The target is an OmpA-like domain-containing protein from Alphaproteobacteria.

Target sequence: MAAILKQVSSTIPDDVSWVLRVDGHTDNTPLSGNGPFSDNWQLSQARALAVVKHLIRKQGVEPSHLAANGFGQYQPIRSGREDADLAINRRIELFITPK

Starting nanobody, numbered sequentially along the chain: QVQLQESGGGLVQPGGSLTLSCAASGYTDNVLMYGWFRQAPGKENEGVAAIHVNDDFTTYADSVKGRFTISRDNAKDTVYLRMNSLKPEDTAIYYCASDKFNFNTLHFTDYWGQGTQVTVSS

Computed backbone of the complex, before any changes:
Amino acid sequence: MAAILKQVSSTIPDDVSWVLRVDGHTDNTPLSGNGPFSDNWQLSQARALAVVKHLIRKQGVEPSHLAANGFGQYQPIRSGREDADLAINRRIELFITPK
Amino acid sequence: QVQLQESGGGLVQPGGSLTLSCAASGYTDNVLMYGWFRQAPGKENEGVAAIHVNDDFTTYADSVKGRFTISRDNAKDTVYLRMNSLKPEDTAIYYCASDKFNFNTLHFTDYWGQGTQVTVSS
């Protein structure tokens, strides 16, 4: 994925208004409220931000082309509560969109 | 696979200090965050602190702010938790955890250590 993003950023003209949207998601396991992330909104945002920071620092992606979003637990792709269902929802989604 | 090994736990008096260490090994590429968690007897596991790998940005549970410090040594793949002003309610098994991202599947996988006991005598 990172190599493909680097190729895309090098082929899109500088005057084209675009971002790579980094959308974080969690499963629906409740957080205690006492930890470093008080809820799944904060956790999903922190994960998205961690991916953005990696893309900038390790992959050389231009910061003006990145956006981090957190969606909490509320955009699931699986509704079950088994470990495999929860793991599928703990994800990032990536979109190249206009700014 | 990421392997995590905690060390530095022990028995300490109230008001005392300990520093926990977590050595990470294996395939640590794309671990994006490390954290410390704790579990007291009969309690749920709770997060204590987290650190972002790429810029060392830190976050803390309210119950430990100002007393605990999470940090990293990049060269050694080691995460630390310096605990000051320890209280009896800090007594728990402390676990190091990693949050690894797979850029092909776009999923996070967490890896955990075995834990290290911290006991603050009352």

All structures and binding effects described here are computed predictions, not laboratory measurements.

What happens if the binder takes Phe57 to Asp, His107 to Arg and Asp110 to Ser together? Phe57 grazes target Lys53, His107 lies against target Ile88 and Arg91, and Asp110 has no lasting contact. Predicted affinity is higher, and this variant becomes the parent, the design that further mutations build on. Asp57 forms a salt bridge with Lys53, Arg107 keeps the histidine's contacts, and Ser110 brushes target Arg47. The new charge pair is a plausible cause, though no mutation is isolated.

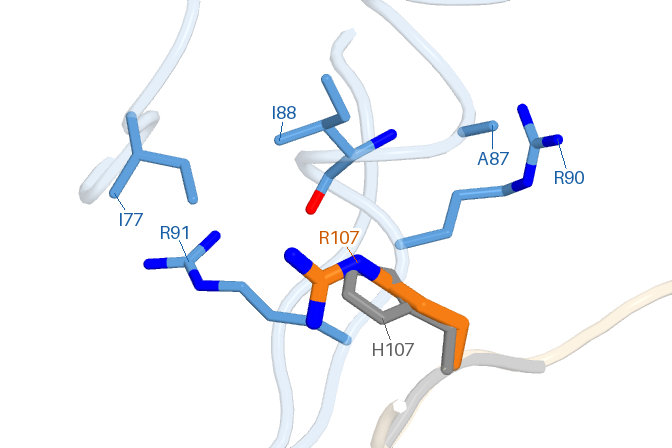
His107 to Arg, with the old side chain gray, the new one orange, and target residues including Ile88 and Arg91 blue. Throughout, dashed lines are the polar contacts of just the one model drawn; the description keeps to bonds found in a majority of the models.

How about Asn54 to Leu, Phe101 to Leu and Phe108 to Val? Asn54 in CDR2 meets target Lys53, His54, Arg57 and Lys58. In CDR3, Phe101 touches target Val51, Phe108 touches target Arg47, and both reach target Ile92. The variant scores below the parent. Leu101 loses Val51, Val108 loses Ile92, and Leu54 no longer lies against Lys53 or Arg57, so thinner packing probably contributes.

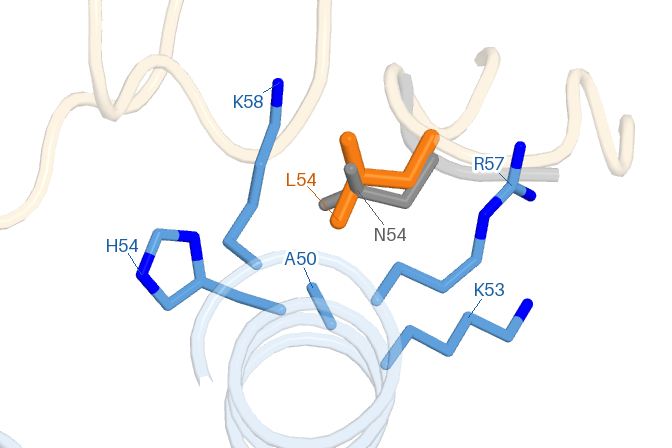
Asn54 to Leu beside target Lys53, His54, Arg57 and Lys58.

What does Asn54 to Tyr do alone, against that same stretch of target helix? The modelled interaction gets weaker. Tyrosine keeps the same neighbours and hydrogen-bonds to target His54, but the backbone hydrogen bond to target Arg57 disappears. The compact asparagine may simply fit better.

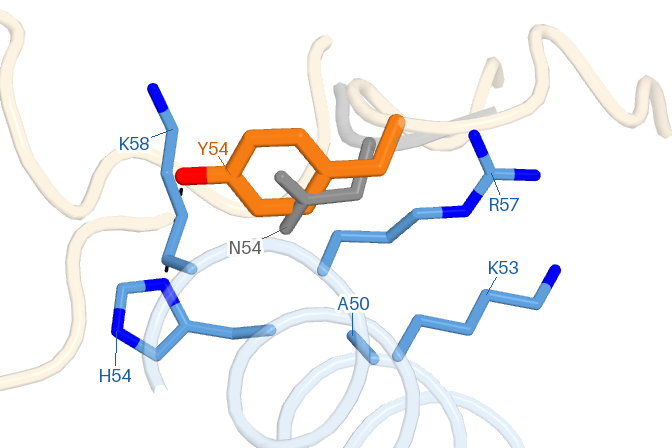
Asn54 to Tyr near target Lys53, His54 and Arg57.

What follows from Leu32 to Asn, Asp55 to Asn and Phe108 to Tyr? Leu32 in CDR1 rests on target Ala50, Val51 and His54, Asp55 pairs with target Lys53, and Phe108 lies against target Arg47 and Ile92. Predicted affinity is far lower. The binder cannot be placed reliably, so there are no new contacts to read. The more polar side chains at hydrophobic contacts and the lost charge could all contribute.

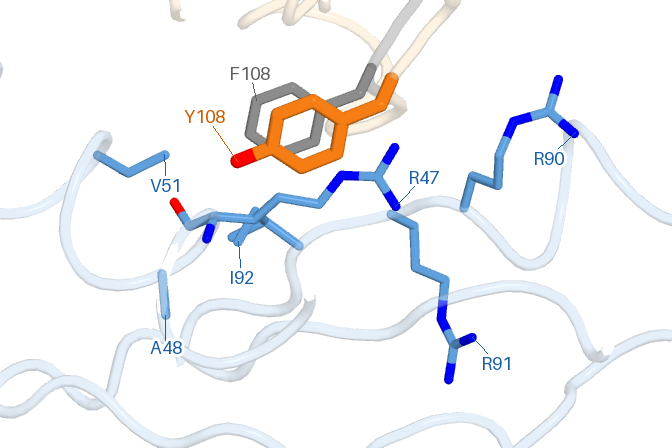
Phe108 to Tyr among target Arg47, Val51, Arg90 and Ile92.

What does Leu106 to Val bring? This CDR3 leucine touches Ile92 and Leu94 on a target strand and hydrogen-bonds to Ile92, backbone to backbone. The variant scores below the parent. Valine keeps the bond but loses Leu94, suggesting that leucine's extra reach is useful.

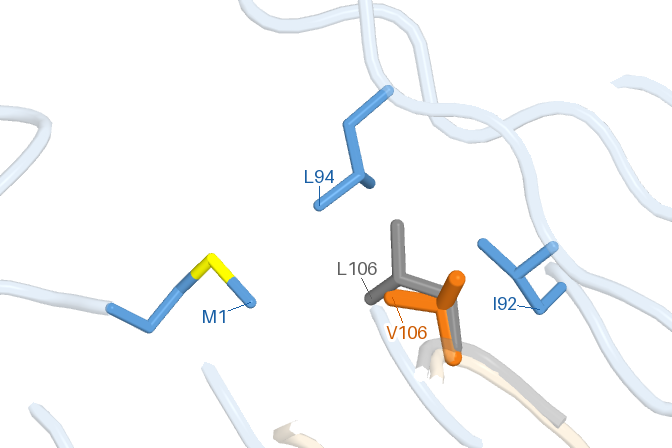
Leu106 to Val with target Met1, Ile92 and Leu94.

What would you expect from His52 to Ile, Asp55 to Trp and Phe108 to Asp? His52 touches target Ala50 and Lys53, Asp55 pairs with that lysine, and Phe108 covers target Arg47 and Ile92. The modelled interaction gets much weaker. Asp108 gains a salt bridge to Arg47, but binder positions 106 to 108 lose their hydrogen bonds to the target backbone. Ile52 retains only Ala50, and Trp55 touches target Lys53 and Arg57 without pairing charges. The new bridge apparently cannot make up for these losses.

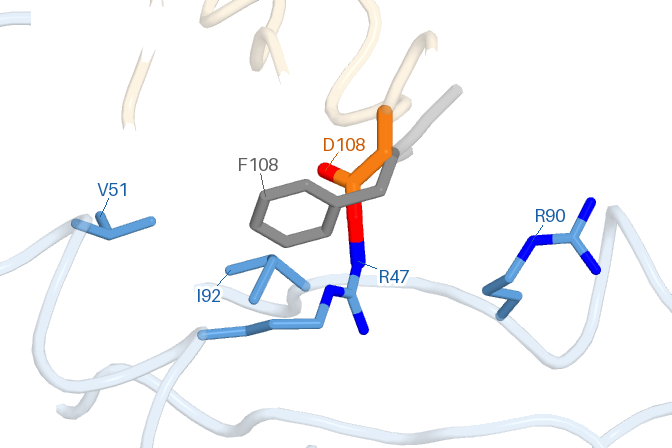
Phe108 to Asp beside target Arg47, Arg90 and Ile92.

And Asn54 to Thr, Asp99 to Asn and Leu106 to Pro? Asn54 bonds to target Arg57, Asp99 forms a salt bridge with target Arg47, and Leu106 bonds to target Ile92. This variant scores far below the parent, and its position on the target is too uncertain to interpret. Chemistry offers suspects: Asn99 lacks the charge, and proline has no backbone NH to donate to a strand.

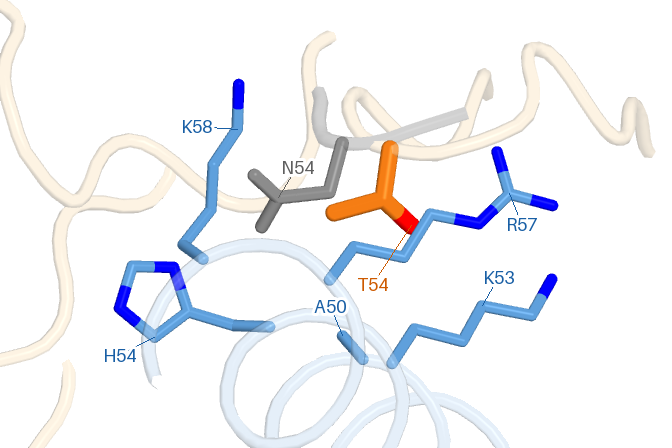
Asn54 to Thr near target Lys53, His54 and Arg57.

What about Lys100 to Trp, at a CDR3 position with no persistent target contact? Predicted affinity is higher, making this the new parent. Tryptophan has no persistent contact either, but binder Phe108 now also rests against target Arg90 and Arg91. The effect may be indirect, perhaps through the shape of the loop.

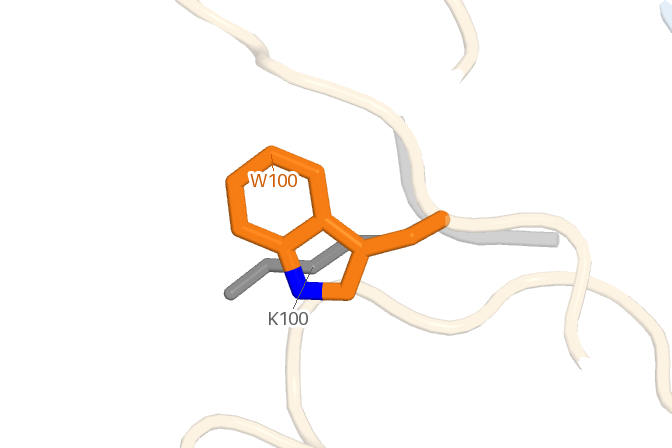
Lys100 to Trp, with no target residue near enough to draw.

How does Leu106 to Val fare in this parent, where leucine still touches target Ile92 and Leu94? Predicted affinity is much lower. Valine again loses Leu94, and binder Phe108 gives up its added packing against target Arg90 and Arg91. The two binder positions seem to seat the loop together.

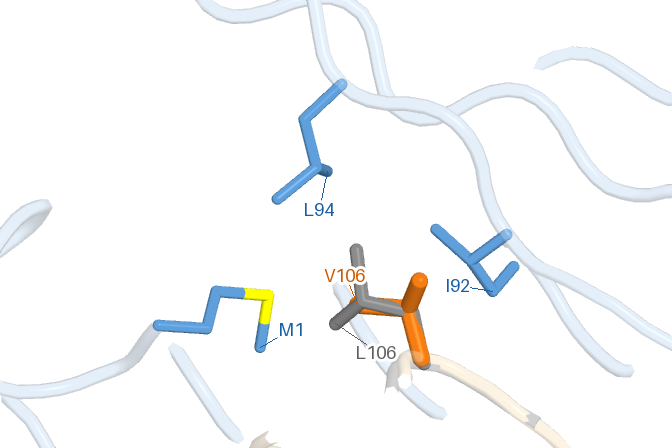
Leu106 to Val beside target Met1, Ile92 and Leu94.

Where does Phe101 to Asn lead, given that the ring lies against target Val51 and Ile92? The modelled interaction gets weaker. Asparagine loses Val51 and only grazes Ile92. A short polar side chain is probably a poor match for this hydrophobic patch.

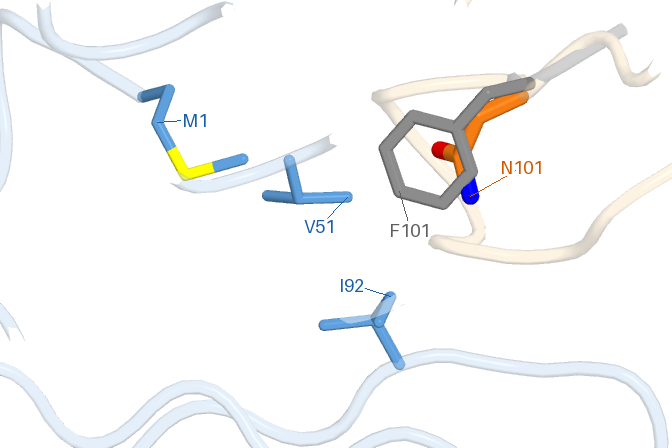
Phe101 to Asn near target Met1, Val51 and Ile92.

What comes of Thr59 to Met, where CDR2 meets target loop residues Pro36 and Phe37? The variant scores about level with the parent, which stays. Methionine keeps Phe37 and loses Pro36, suggesting some tolerance here.

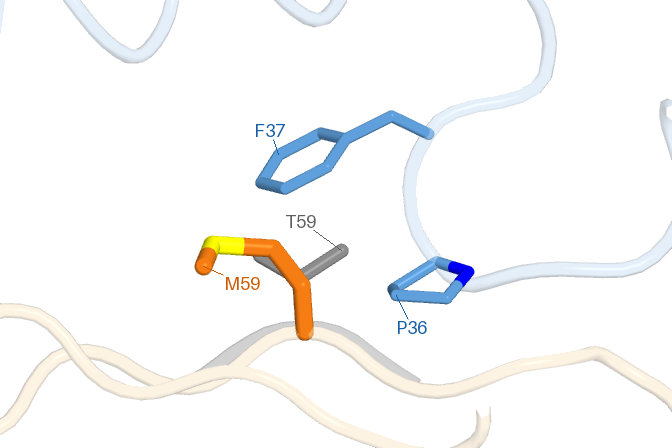
Thr59 to Met beside target Pro36 and Phe37.

How does Leu32 to Ile play out against target Ala50, Val51 and His54? Predicted affinity is lower. Isoleucine retains only Ala50, and binder His52 loses target Lys53. The two side chains are equal in size, so where they branch probably matters.

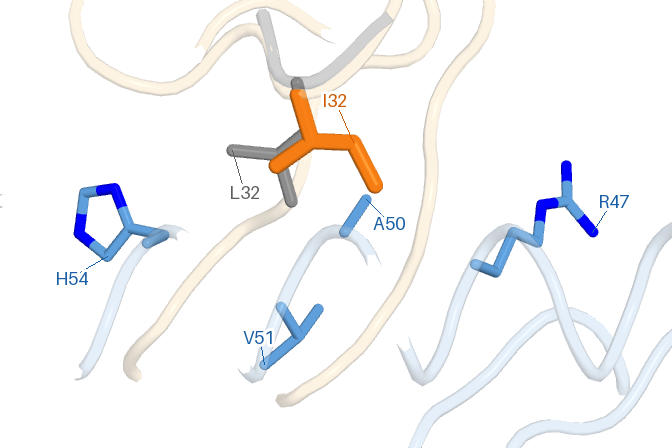
Leu32 to Ile with target Ala50, Val51 and His54.

What is the effect of Leu106 to Gly, at the contact with target Ile92 and Leu94? The variant scores below the parent. Glycine keeps the backbone bond but has no side chain to pack, and binder Phe108 no longer rests on target Arg90 and Arg91. The bond alone seems insufficient.

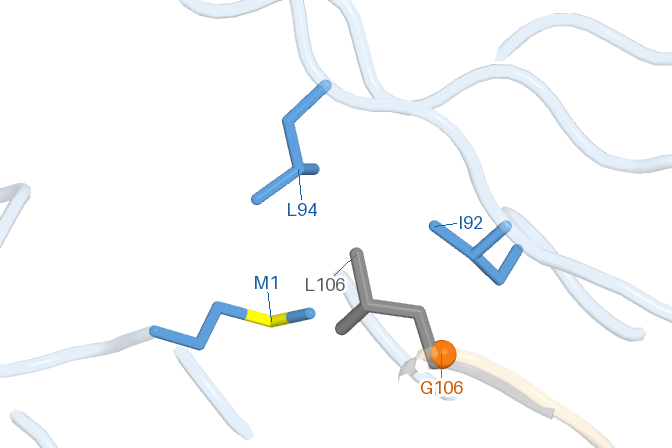
Leu106 to Gly near target Met1, Ile92 and Leu94.

What if His52 to Phe, Asn54 to Tyr and Leu106 to Gly come together? In this parent, His52 touches target Ala50 and Lys53, Asn54 meets target Lys53 and Arg57, and Leu106 covers target Ile92 and Leu94. The modelled interaction gets weaker. Phe52 shifts to target Ala46, Tyr54 keeps its backbone bond to Arg57 without lying against it, and Gly106 retains only its backbone bond. The glycine, unfavorable alone, could be enough to explain this.

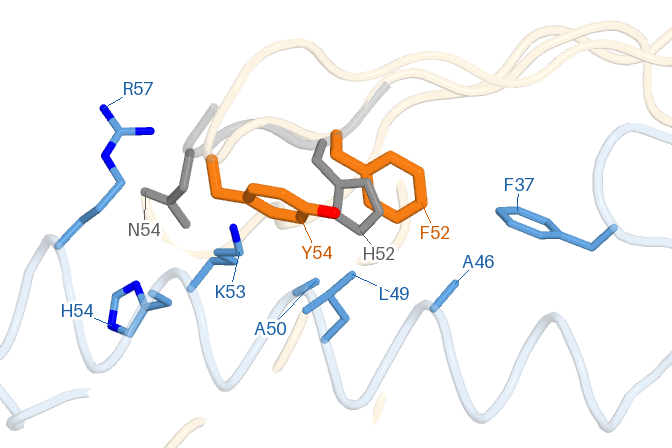
Asn54 to Tyr and His52 to Phe beside target Ala46, Ala50, Lys53 and Arg57.

Which way do Asp55 to Trp, Leu106 to Trp and Arg107 to Leu move the prediction? Asp55 pairs with target Lys53, Leu106 touches target Ile92 and Leu94, and Arg107 lies along target Ile88 and Arg91. Predicted affinity is lower. All three replacements keep those neighbours, but Trp55 cannot form the salt bridge. That loss is a likely contributor, though the other mutations may share the cost.

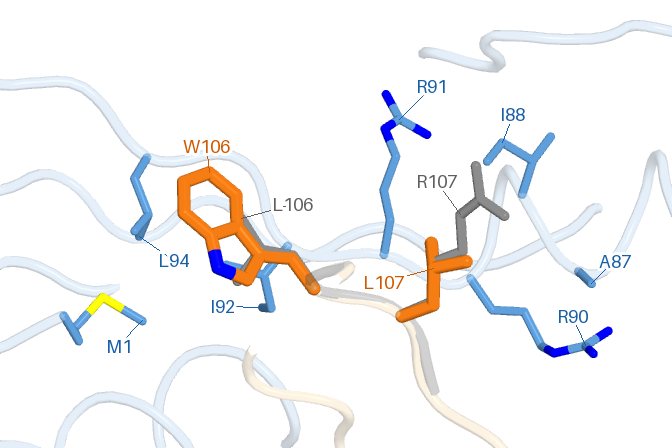
Leu106 to Trp and Arg107 to Leu among target Ile88, Arg91, Ile92 and Leu94.

What do you make of Asp57 to Glu, Phe101 to Met and Arg107 to Val? Asp57 pairs with target Lys53, Phe101 meets target Val51 and Ile92, and Arg107 touches target Ile88 and Arg91. The variant scores below the parent. Glu57 preserves the salt bridge, but Met101 loses Val51, and Val107 only brushes target Ala87, Arg90 and Arg91. Binder Phe108 also loses its packing against those arginines, pointing to a looser CDR3.

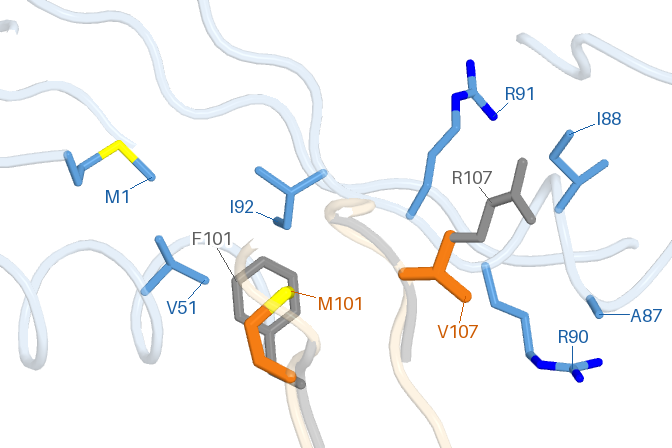
Arg107 to Val and Phe101 to Met near target Val51, Ile88, Arg91 and Ile92.

The best design carries Phe57 to Asp, Lys100 to Trp, His107 to Arg and Asp110 to Ser. Its predicted affinity is far higher than the starting nanobody's, and its interface is modelled with moderate confidence.

Final sequence: QVQLQESGGGLVQPGGSLTLSCAASGYTDNVLMYGWFRQAPGKENEGVAAIHVNDDDTTYADSVKGRFTISRDNAKDTVYLRMNSLKPEDTAIYYCASDWFNFNTLRFTSYWGQGTQVTVSS

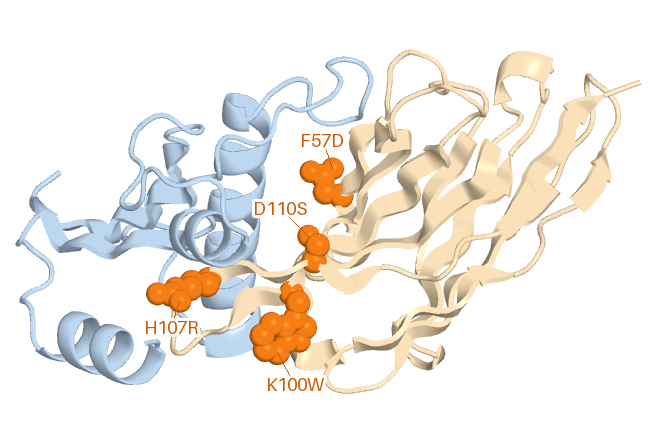
The final complex, with the target pale blue, the binder pale orange, and side chains that differ from the start as orange spheres.

So what does this target want from a binder? The predictions favor hydrophobic side chains with the right reach and shape: binder Leu32 against the target helix, Phe101 across target Val51 and Ile92, Leu106 reaching target Leu94, and Phe108 over target Arg47 and Ile92. Backbone hydrogen bonds from binder positions 106 and 108 accompany that packing, and Trp100 appears to support it indirectly.

They also favor acidic binder residues facing the basic helix, with Asp55 and Asp57 at target Lys53 and Asp99 at target Arg47, although none is tested alone. Binder position 54 does best with its compact asparagine, while position 59 accepts threonine or methionine. The predictions argue against shorter or polar replacements at the hydrophobic positions, against beta-branched residues at 32 and 106, and against combinations that remove these salt bridges or disturb the backbone pairing of CDR3.